User: The target is the probable F420-dependent oxidoreductase, MSMEG_2516 family, from Streptomyces.

Target sequence: MEELDRSLRDEAHRPAPAQRPRVPLLIGGNGDRVLRLAAEYADTVAFAGAAGDKDGSLSVLTADRLEARVAAYRAFAARRESPAELNLLLQMVAVTDDRRAAVRPLLGHMPHLSEDEVLELPIVAVGSVRRIAEQLREQRERFGFSYLTVLEPAMEAFAPVVAELAGT

Starting binder: SREEAEEIAEEFIELLREEGFNLPPEGLRFVKPELLSDDPDLRVVVVEDPFPFPVDEDGDSVNVQLDIDDDEVLSFSARR

Here is the predicted structure of the unmutated complex.
């Protein structure tokens, strides 16, 4: 990243640093190159928590690996005066009494993980409204995510979770 | 503005090309995500499509989003 960083500092058409007023910018990804760019330019750094393979399967970040990626980002951003928001995409949200049944369809996409391991992924939020809210509070404490993205099919299911978090 | 966002996007596209990232043919997209919560302790946004998963042996992919007026977002992705 050093070569890119030096080149960007010297060019007349460089994007504005995140510290100056401009159109708000989100940069998302998991790799070091992307996280270094986010450290320099982003108002929001987004963590996907997953990467697709060519055969349609997913390589996913466990909680420990996601924590390591967040720590890497924070190290890259250590000299930054204004911190970025940290965002996570929730790949699956389901309000249900039967958490194992809800994640079973995902197992085909994650053949190296057991049901128990899938249920522990930070990007998977399944259970009662109260349980999901508790998970997200714990993840905010552990990782720092104050900004979540959910997919449209989950919007109605997730609305009560938002109310539980705000109501308390 | 949309014009300002497009200028910034072009600058980032050039930066990403210098890093070896390739943009998909569809280029820039304009979307209107829905805001489900603006609580300062927990902001929640709803999108129809996730940003693209990385799909190559490098495993590197990037999504860039620029907020513009009227809750529009200019979005693009690239991969190495």
């Amino acid at each position: 990243m050093e070569e890119l960083d030096r080149s960007l500092r010297d060019e007349a058409h460089r994007p504005a640093p995140a510290q100056r007023p401009r159109v708000p910018l989100l940069i998302g990804g998991n790799g070091d190159r992307v996280l270094r760019l986010a450290a320099e330019y982003a108002d929001t750094v987004a963590f996907a928590g997953a990467a697709g393979d060519k055969d349609g399967s997913l390589s996913v970040l466990t909680a420990d690996r996601l924590e390591a990626r967040v720590a890497a980002y924070r190290a890259f951003a250590a000299r930054r005066e204004s911190p970025a928001e940290l965002n996570l995409l929730l790949q699956m949200v389901a309000v249900t009494d039967d958490r194992r049944a809800a994640v079973r369809p995902l197992l085909g996409h994650m053949p190296h993980l057991s049901e128990d391991e899938v249920l522990e992924l930070p990007i998977v939020a399944v259970g009662s409204v109260r349980r999901i809210a508790e998970q997200l509070r714990e993840q905010r404490e552990r990782f720092g995510f104050s900004y979540l993205t959910v997919l449209e099919p989950a919007m109605e299911a997730f609305a009560p979770v938002v109310a539980e978090l705000a109501g308390t | 503005s949309r014009e300002e966002a497009e200028e910034i996007a072009e600058e980032f596209i050039e930066l990403l090309r210098e890093e070896g990232f390739n943009l998909p043919p569809e280029g820039l997209r304009f979307v209107k995500p829905e805001l489900l919560s603006d609580d300062p302790d927990l902001r929640v946004v709803v999108v129809e499509d996730p940003f693209p998963f990385p799909v190559d042996e490098d495993g590197d992919s990037v999504n860039v989003q620029l907020d513009i007026d009227d809750d529009e977002v200019l979005s693009f992705s690239a991969r190495r």

All structures and effects on binding here are a model's predictions, not measurements.

The first round makes L15F, R43D and V45F. Binder L15 touches target P15 and Y41, while R43 and V45 pair with the target strand spanning S146 to V150, and R43 forms a salt bridge with target E85. Does predicted binding improve on the starting design, our reference?

Model: No, it declines sharply, and the binder cannot be placed with confidence. Aspartate may repel target E85 and phenylalanine may crowd the paired strands, but there is no reliable structure to check.

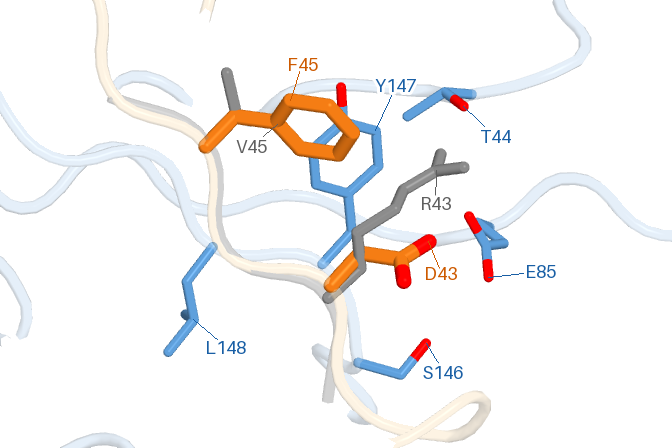
R43D and V45F near target E85 and Y147, with old side chains gray, new ones orange and target residues blue. Only one of the repeated predictions is pictured each time, with dashes for its possible hydrogen bonds; the text counts only contacts that most of the models share.

User: Next come I8V, L15F and L66I. Binder I8 and L66 meet target V23, L66 also meets L25, and L15 rests on target P15 and Y41. What is the predicted effect?

Model: Negative. V8 and I66 keep their partners, but F15 moves to target L37. The ring may fit leucine's site poorly, though the other substitutions could contribute.

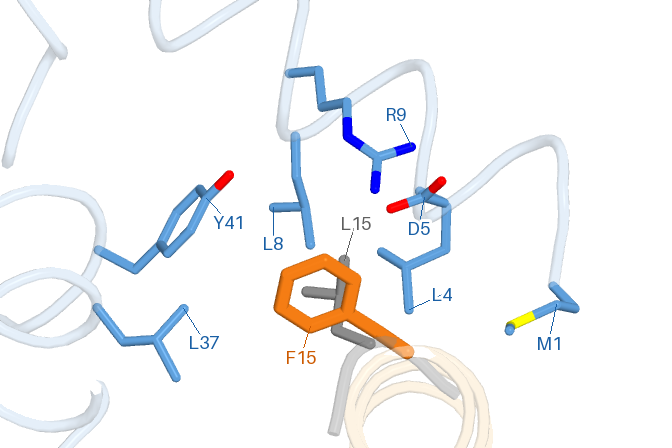
L15F with target L37 and Y41.

User: Binder L16 grazes target L37, P50 lies against target L151, and V55 brushes target G52. With L16I, P50D and V55S, would modelled binding strengthen?

Model: No, it would stay about the same, so the reference stands. I16 and S55 remain peripheral, D50 has no lasting contact, and binder F53 picks up target L89. The proline's contact seems dispensable, or its loss is offset.

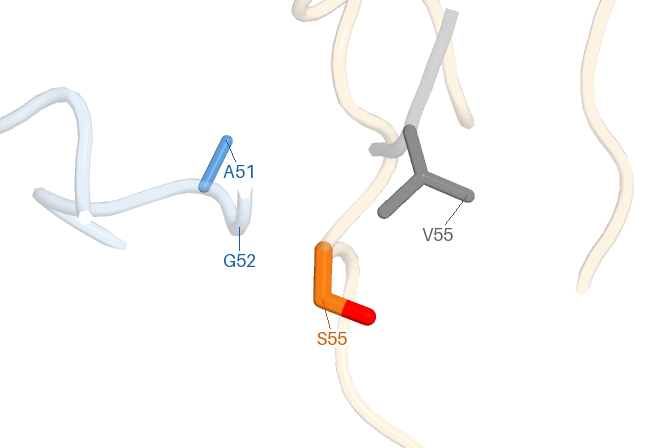
V55S near target A51 and G52, with the old binder overlaid on the new pose.

User: Binder D41 hydrogen-bonds through its backbone to target R140, V55 skims target G52, and V62 touches target V34. Where does a variant with D41R, V55L and V62I stand?

Model: Ahead in predicted binding, so it becomes the reference. R41 keeps the backbone bond and reaches target G167 and T168, L55 settles on target A51, and I62 spans target I27 and V34. The larger aliphatic side chains plausibly fill spare room, although no single substitution can take the credit.

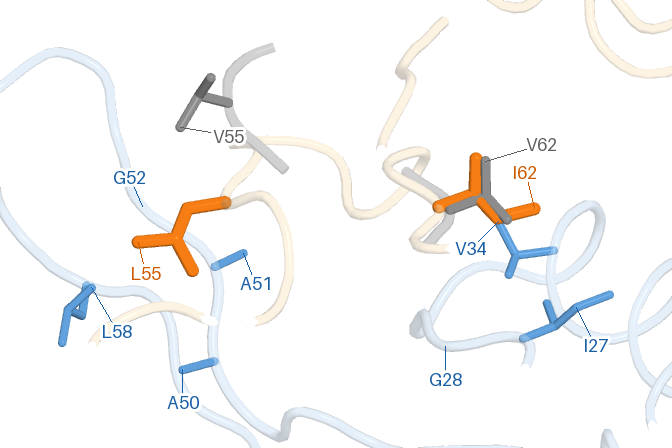
V55L and V62I with target I27, V34 and A51, the old binder overlaid on the new pose.

User: Binder E34 now only skirts target M155, P50 lightly meets target Q91 and L151, and D60 has no regular partner. Do E34L, P50S and D60N improve binding?

Model: No, predicted binding is on a par, and they are not kept. L34 makes a hydrophobic contact with target M155, while S50 and N60 stay unengaged. Binder L36 loses target F158, which may cancel any gain.

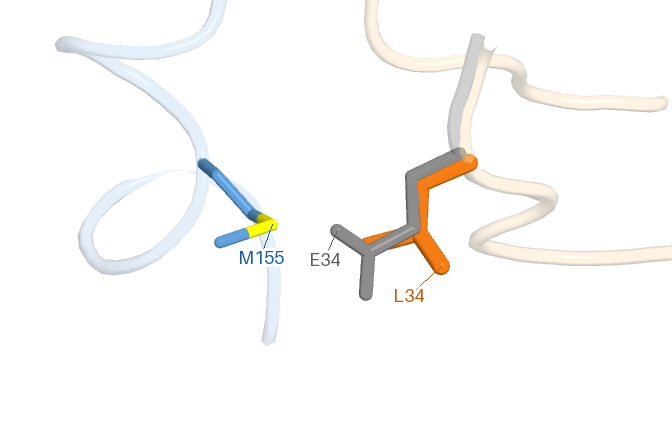
E34L beside target M155.

User: In the binder's loop, F51 has no stable contact and F53 covers target G28, A46, A48 and L89. On its fourth strand, Q65 pairs with target L26 and L66 touches target L25. What is the effect of F51P, F53V, Q65E and L66F?

Model: Positive in the prediction, and all four enter the reference. V53 shifts to target A50, A51 and L58, and binder P54 gains target G29 and A48. F66 covers target V23 and L25, E65 keeps the pairing, and P51 remains unengaged. A reseated loop and fuller hydrophobic packing could both help.

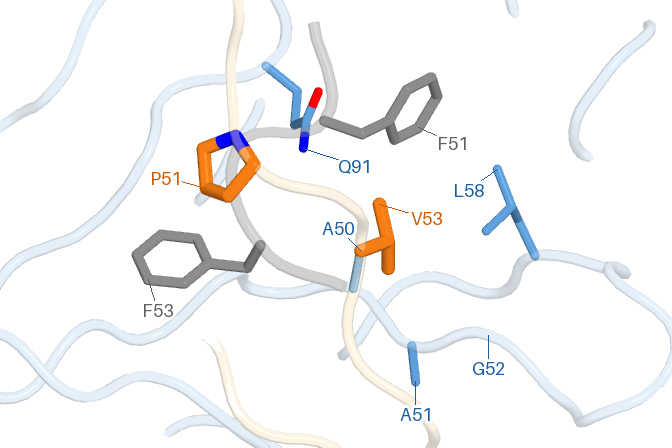
F53V and F51P with target A50, A51, L58 and Q91, the old binder overlaid on the new pose.

User: Binder F21 lies across target R33, V34 and L37, R41 bonds through its backbone to target R140, and R80 sits against target R33. Would F21H, R41Q and R80K strengthen binding?

Model: No, it is predicted to weaken greatly. Q41 keeps the backbone bond and K80 still faces a like charge, but H21 only grazes target R33. Losing the hydrophobic ring from that target helix is the likeliest cause.

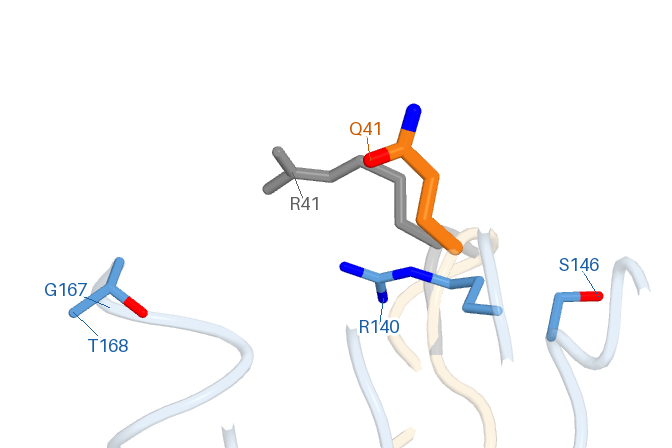
R41Q near target R140, G167 and T168.

User: Binder V53 touches target A50, A51 and L58, P54 meets target G29, A48 and G52, and L55 meets target N30 and D53. Where do V53W, P54H and L55N leave the design?

Model: Behind the reference in modelled binding. W53 lies on target G28, A48 and A51, and N55 hydrogen-bonds to target G52, D53 and S59, but H54 hardly engages. The new bonds may not repay the loss of proline's packing and rigidity.

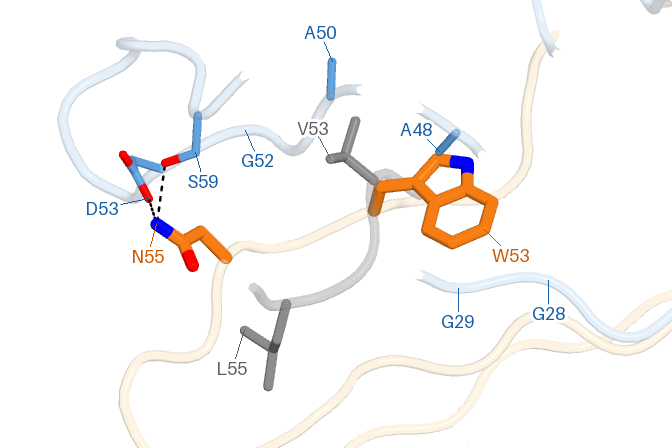
W53 and N55, from V53W and L55N, among target G28, A48, G52, D53 and S59.

User: On the binder's helix, F12 contacts target L25, I27 and Y41, and L15 shares Y41. Loop residue P54 rests on target G29 and A48. Is binding improved by F12L, L15D and P54G?

Model: No, computed binding falls steeply. Neither L12 nor D15 holds a contact, and G54 merely brushes target A50 to G52. A smaller side chain and a charged one probably leave the hydrophobic patch uncovered, while glycine may loosen the loop.

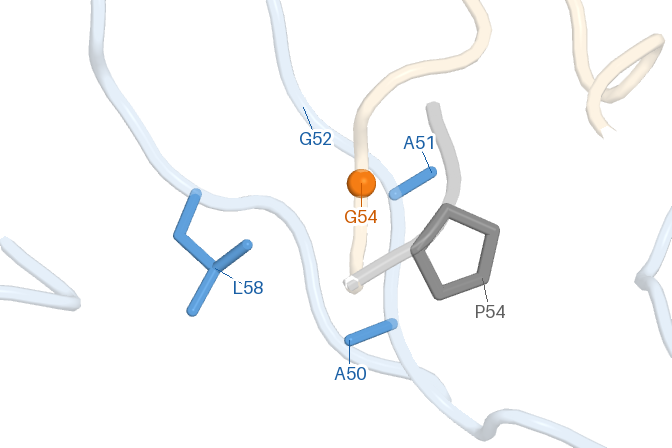
P54G near target A50, A51 and G52, with the old binder overlaid on the new pose.

User: Binder L15 touches target Y41, D60 now forms a salt bridge with target R33, and E65 pairs with target L26. What effect do L15Q, D60N and E65N have?

Model: A strongly negative one, as predicted. N65 keeps the pairing, but Q15 lets go of Y41, and target R33 loses its salt bridges to binder positions 19 and 60. D60N is tolerated in the earlier round, when it has no bridge to break, so its cost may depend on context.

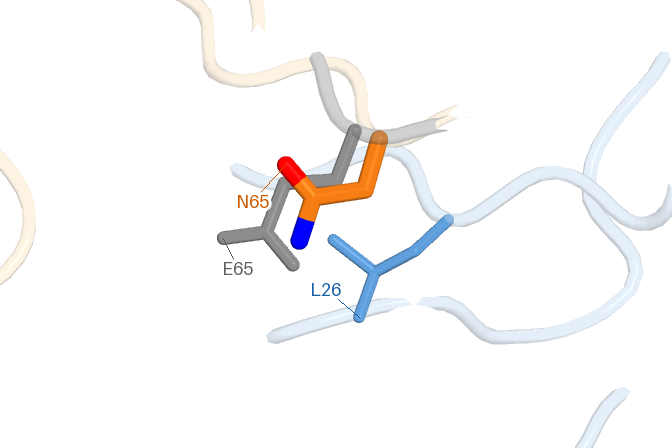
E65N beside target L26.

User: Binder P40 skims target S146, V46 contacts target E152 and M155, I62 contacts target I27 and V34, and N63 pairs with target G28. Would binding get stronger with P40V, V46G, I62V and N63L?

Model: No, it is expected to become much weaker, and the pose shifts. V40 gains target L165 and A166 and L63 gains target L26, but G46 loses nearly all contact and V62 loses I27. Glycine removes packing and favors strands poorly, so it may unsettle the pairing.

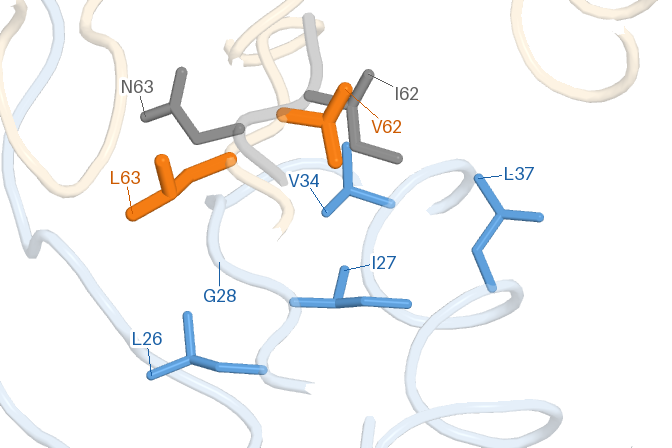
I62V and N63L with target L26, I27, G28 and V34.

User: Binder L15 leans on target Y41, V45 lies against target Y147 and T149, and D56 makes a backbone bond with target G52. Where does the L15M, V45Q, D56F variant stand?

Model: Far behind the reference in predicted binding. M15 retains Y41, Q45 adds hydrogen bonds to valine's partners, and F56 covers target G28, G29, A48 and A51. However, binder positions 54 to 56 lose their backbone bonds to the target. The ring may displace the loop, and burying a polar glutamine may cost more than it returns.

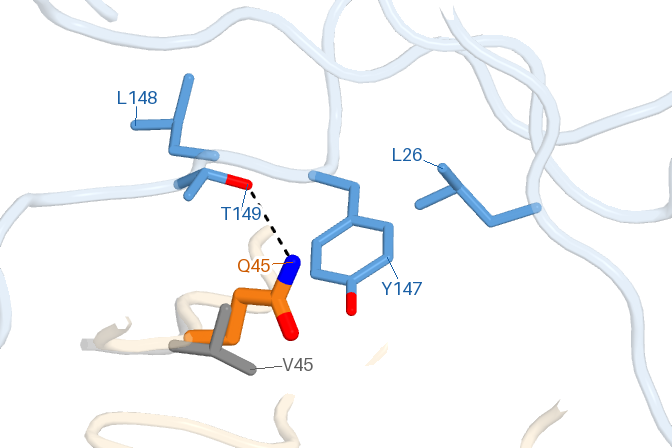
V45Q with target Y147 and T149.

User: Binder V46 meets target E152 and M155, L55 meets target N30 and D53, and F66 covers target V23 and L25. Do V46A, L55I and F66L improve on the reference?

Model: No, modelled binding declines. A46 retains only M155, I55 just grazes target A51 and G52, and L66 keeps both partners. Binder L36 also loses target F158 and V162. As with glycine, a smaller residue at 46 may leave the strand underpacked.

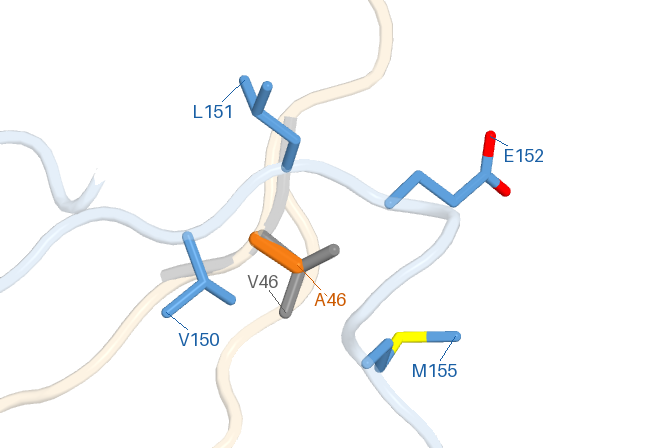
V46A near target E152 and M155.

User: Binder L42 nestles among target S146, L148 and L165, V44 touches target F158, D56 bonds to target G52, and D60 bridges to target R33. What is the effect of L42M, V44T, D56E and D60Y?

Model: Negative, by prediction. M42 trades target L165 for L136 and R140, T44 and E56 keep their contacts, and Y60 finds no steady partner. The lost salt bridge and a hydroxyl against target F158 are both plausible costs.

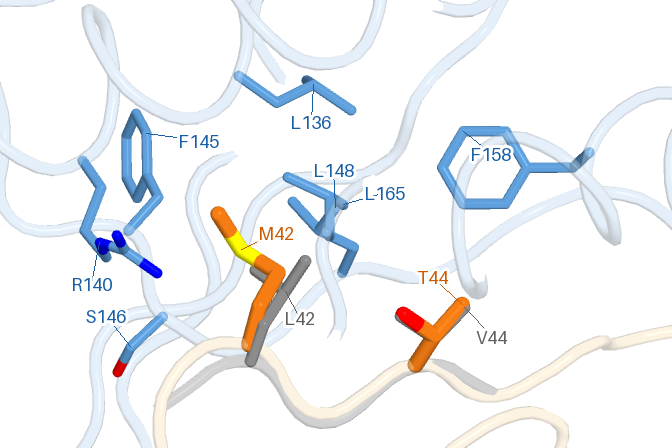
L42M and V44T with target L136, L148, F158 and L165.

User: Binder R41 has its backbone bond to target R140, L42 sits by target L148 and L165, and G59 brushes target G31. Would R41V, L42R and G59I strengthen binding?

Model: No, computed binding would weaken severely. V41 keeps the bond and touches target G167 and T168, I59 is unengaged, and R42 leaves L148 to lie against target R140. Placing a positive charge beside another, in a largely hydrophobic site, is probably unfavorable.

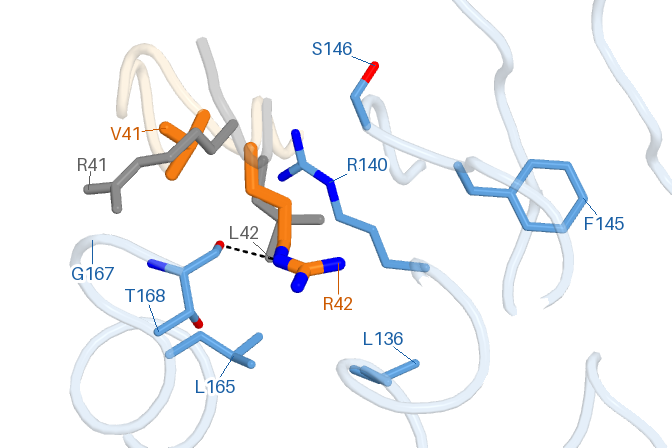
L42R and R41V near target R140, L165 and T168.

User: Binder I8 touches target V23, E48 touches target E152, G59 skirts target G31, and R80 abuts target R33. Where do I8Y, E48Y, G59E and R80Y put the design?

Model: Behind the reference in predicted binding. The tyrosines keep those partners, and E59 grazes target N30 to D32. Binder E19 loses its bridge to target R33 and L36 loses target F158, but the local contacts do not reveal which substitution is responsible.

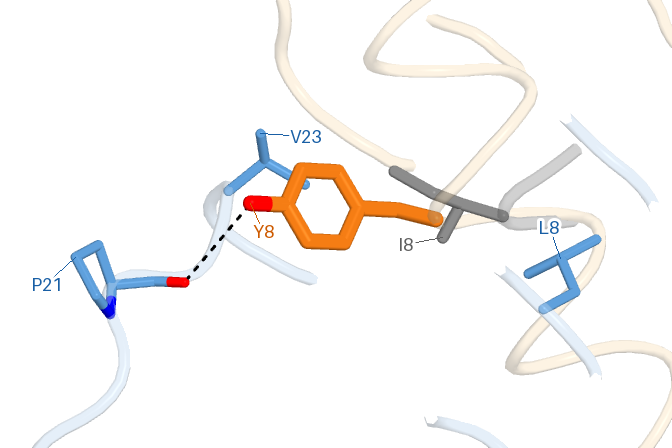
I8Y with target L8, P21 and V23.

User: Which design is best overall?

Model: The one carrying D41R, F51P, F53V, V55L, V62I, Q65E and L66F. It is predicted to bind far better than the start, with a confidently modelled interface.

Final binder: SREEAEEIAEEFIELLREEGFNLPPEGLRFVKPELLSDDPRLRVVVVEDPPPVPLDEDGDSINVEFDIDDDEVLSFSARR

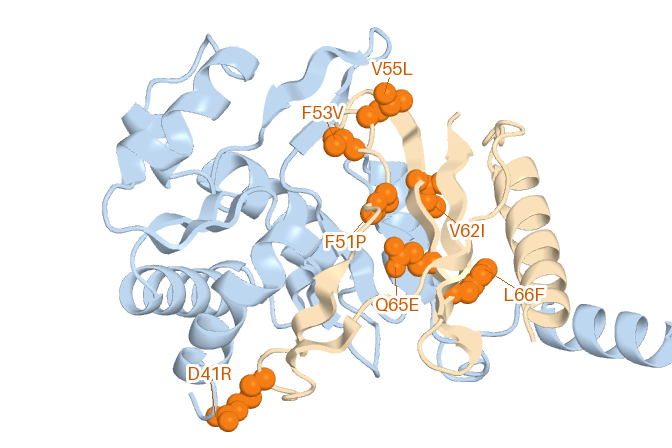
The final complex, with the target pale blue, the binder pale orange and side chains that differ from the start as orange spheres.

User: What does this target want from a binder?

Model: The predictions favor backbone pairing along two edges: binder 43 to 47 with target S146 to E152, and binder 63 to 67 with target P24 to G28. Side-chain preferences are inferences, since the substitutions come in groups. They point to valines at binder 44 to 46, leucine at 42, and arginine at 43 facing target E85. Binder F12, L15, F21, I62 and F66 suit the hydrophobic surface formed by target V23, L25, I27, V34, L37 and Y41.

The predictions also favor acidic residues at binder 19 and 60 beside target R33, and a loop with V53, P54 and L55 that keeps its backbone bonds to target N30 and G52. They disfavor polar residues at binder 15, 21, 44 and 45, a positive charge at 42, smaller side chains at 12 and 46, and bulky rings at 53 and 56, even where these add new contacts.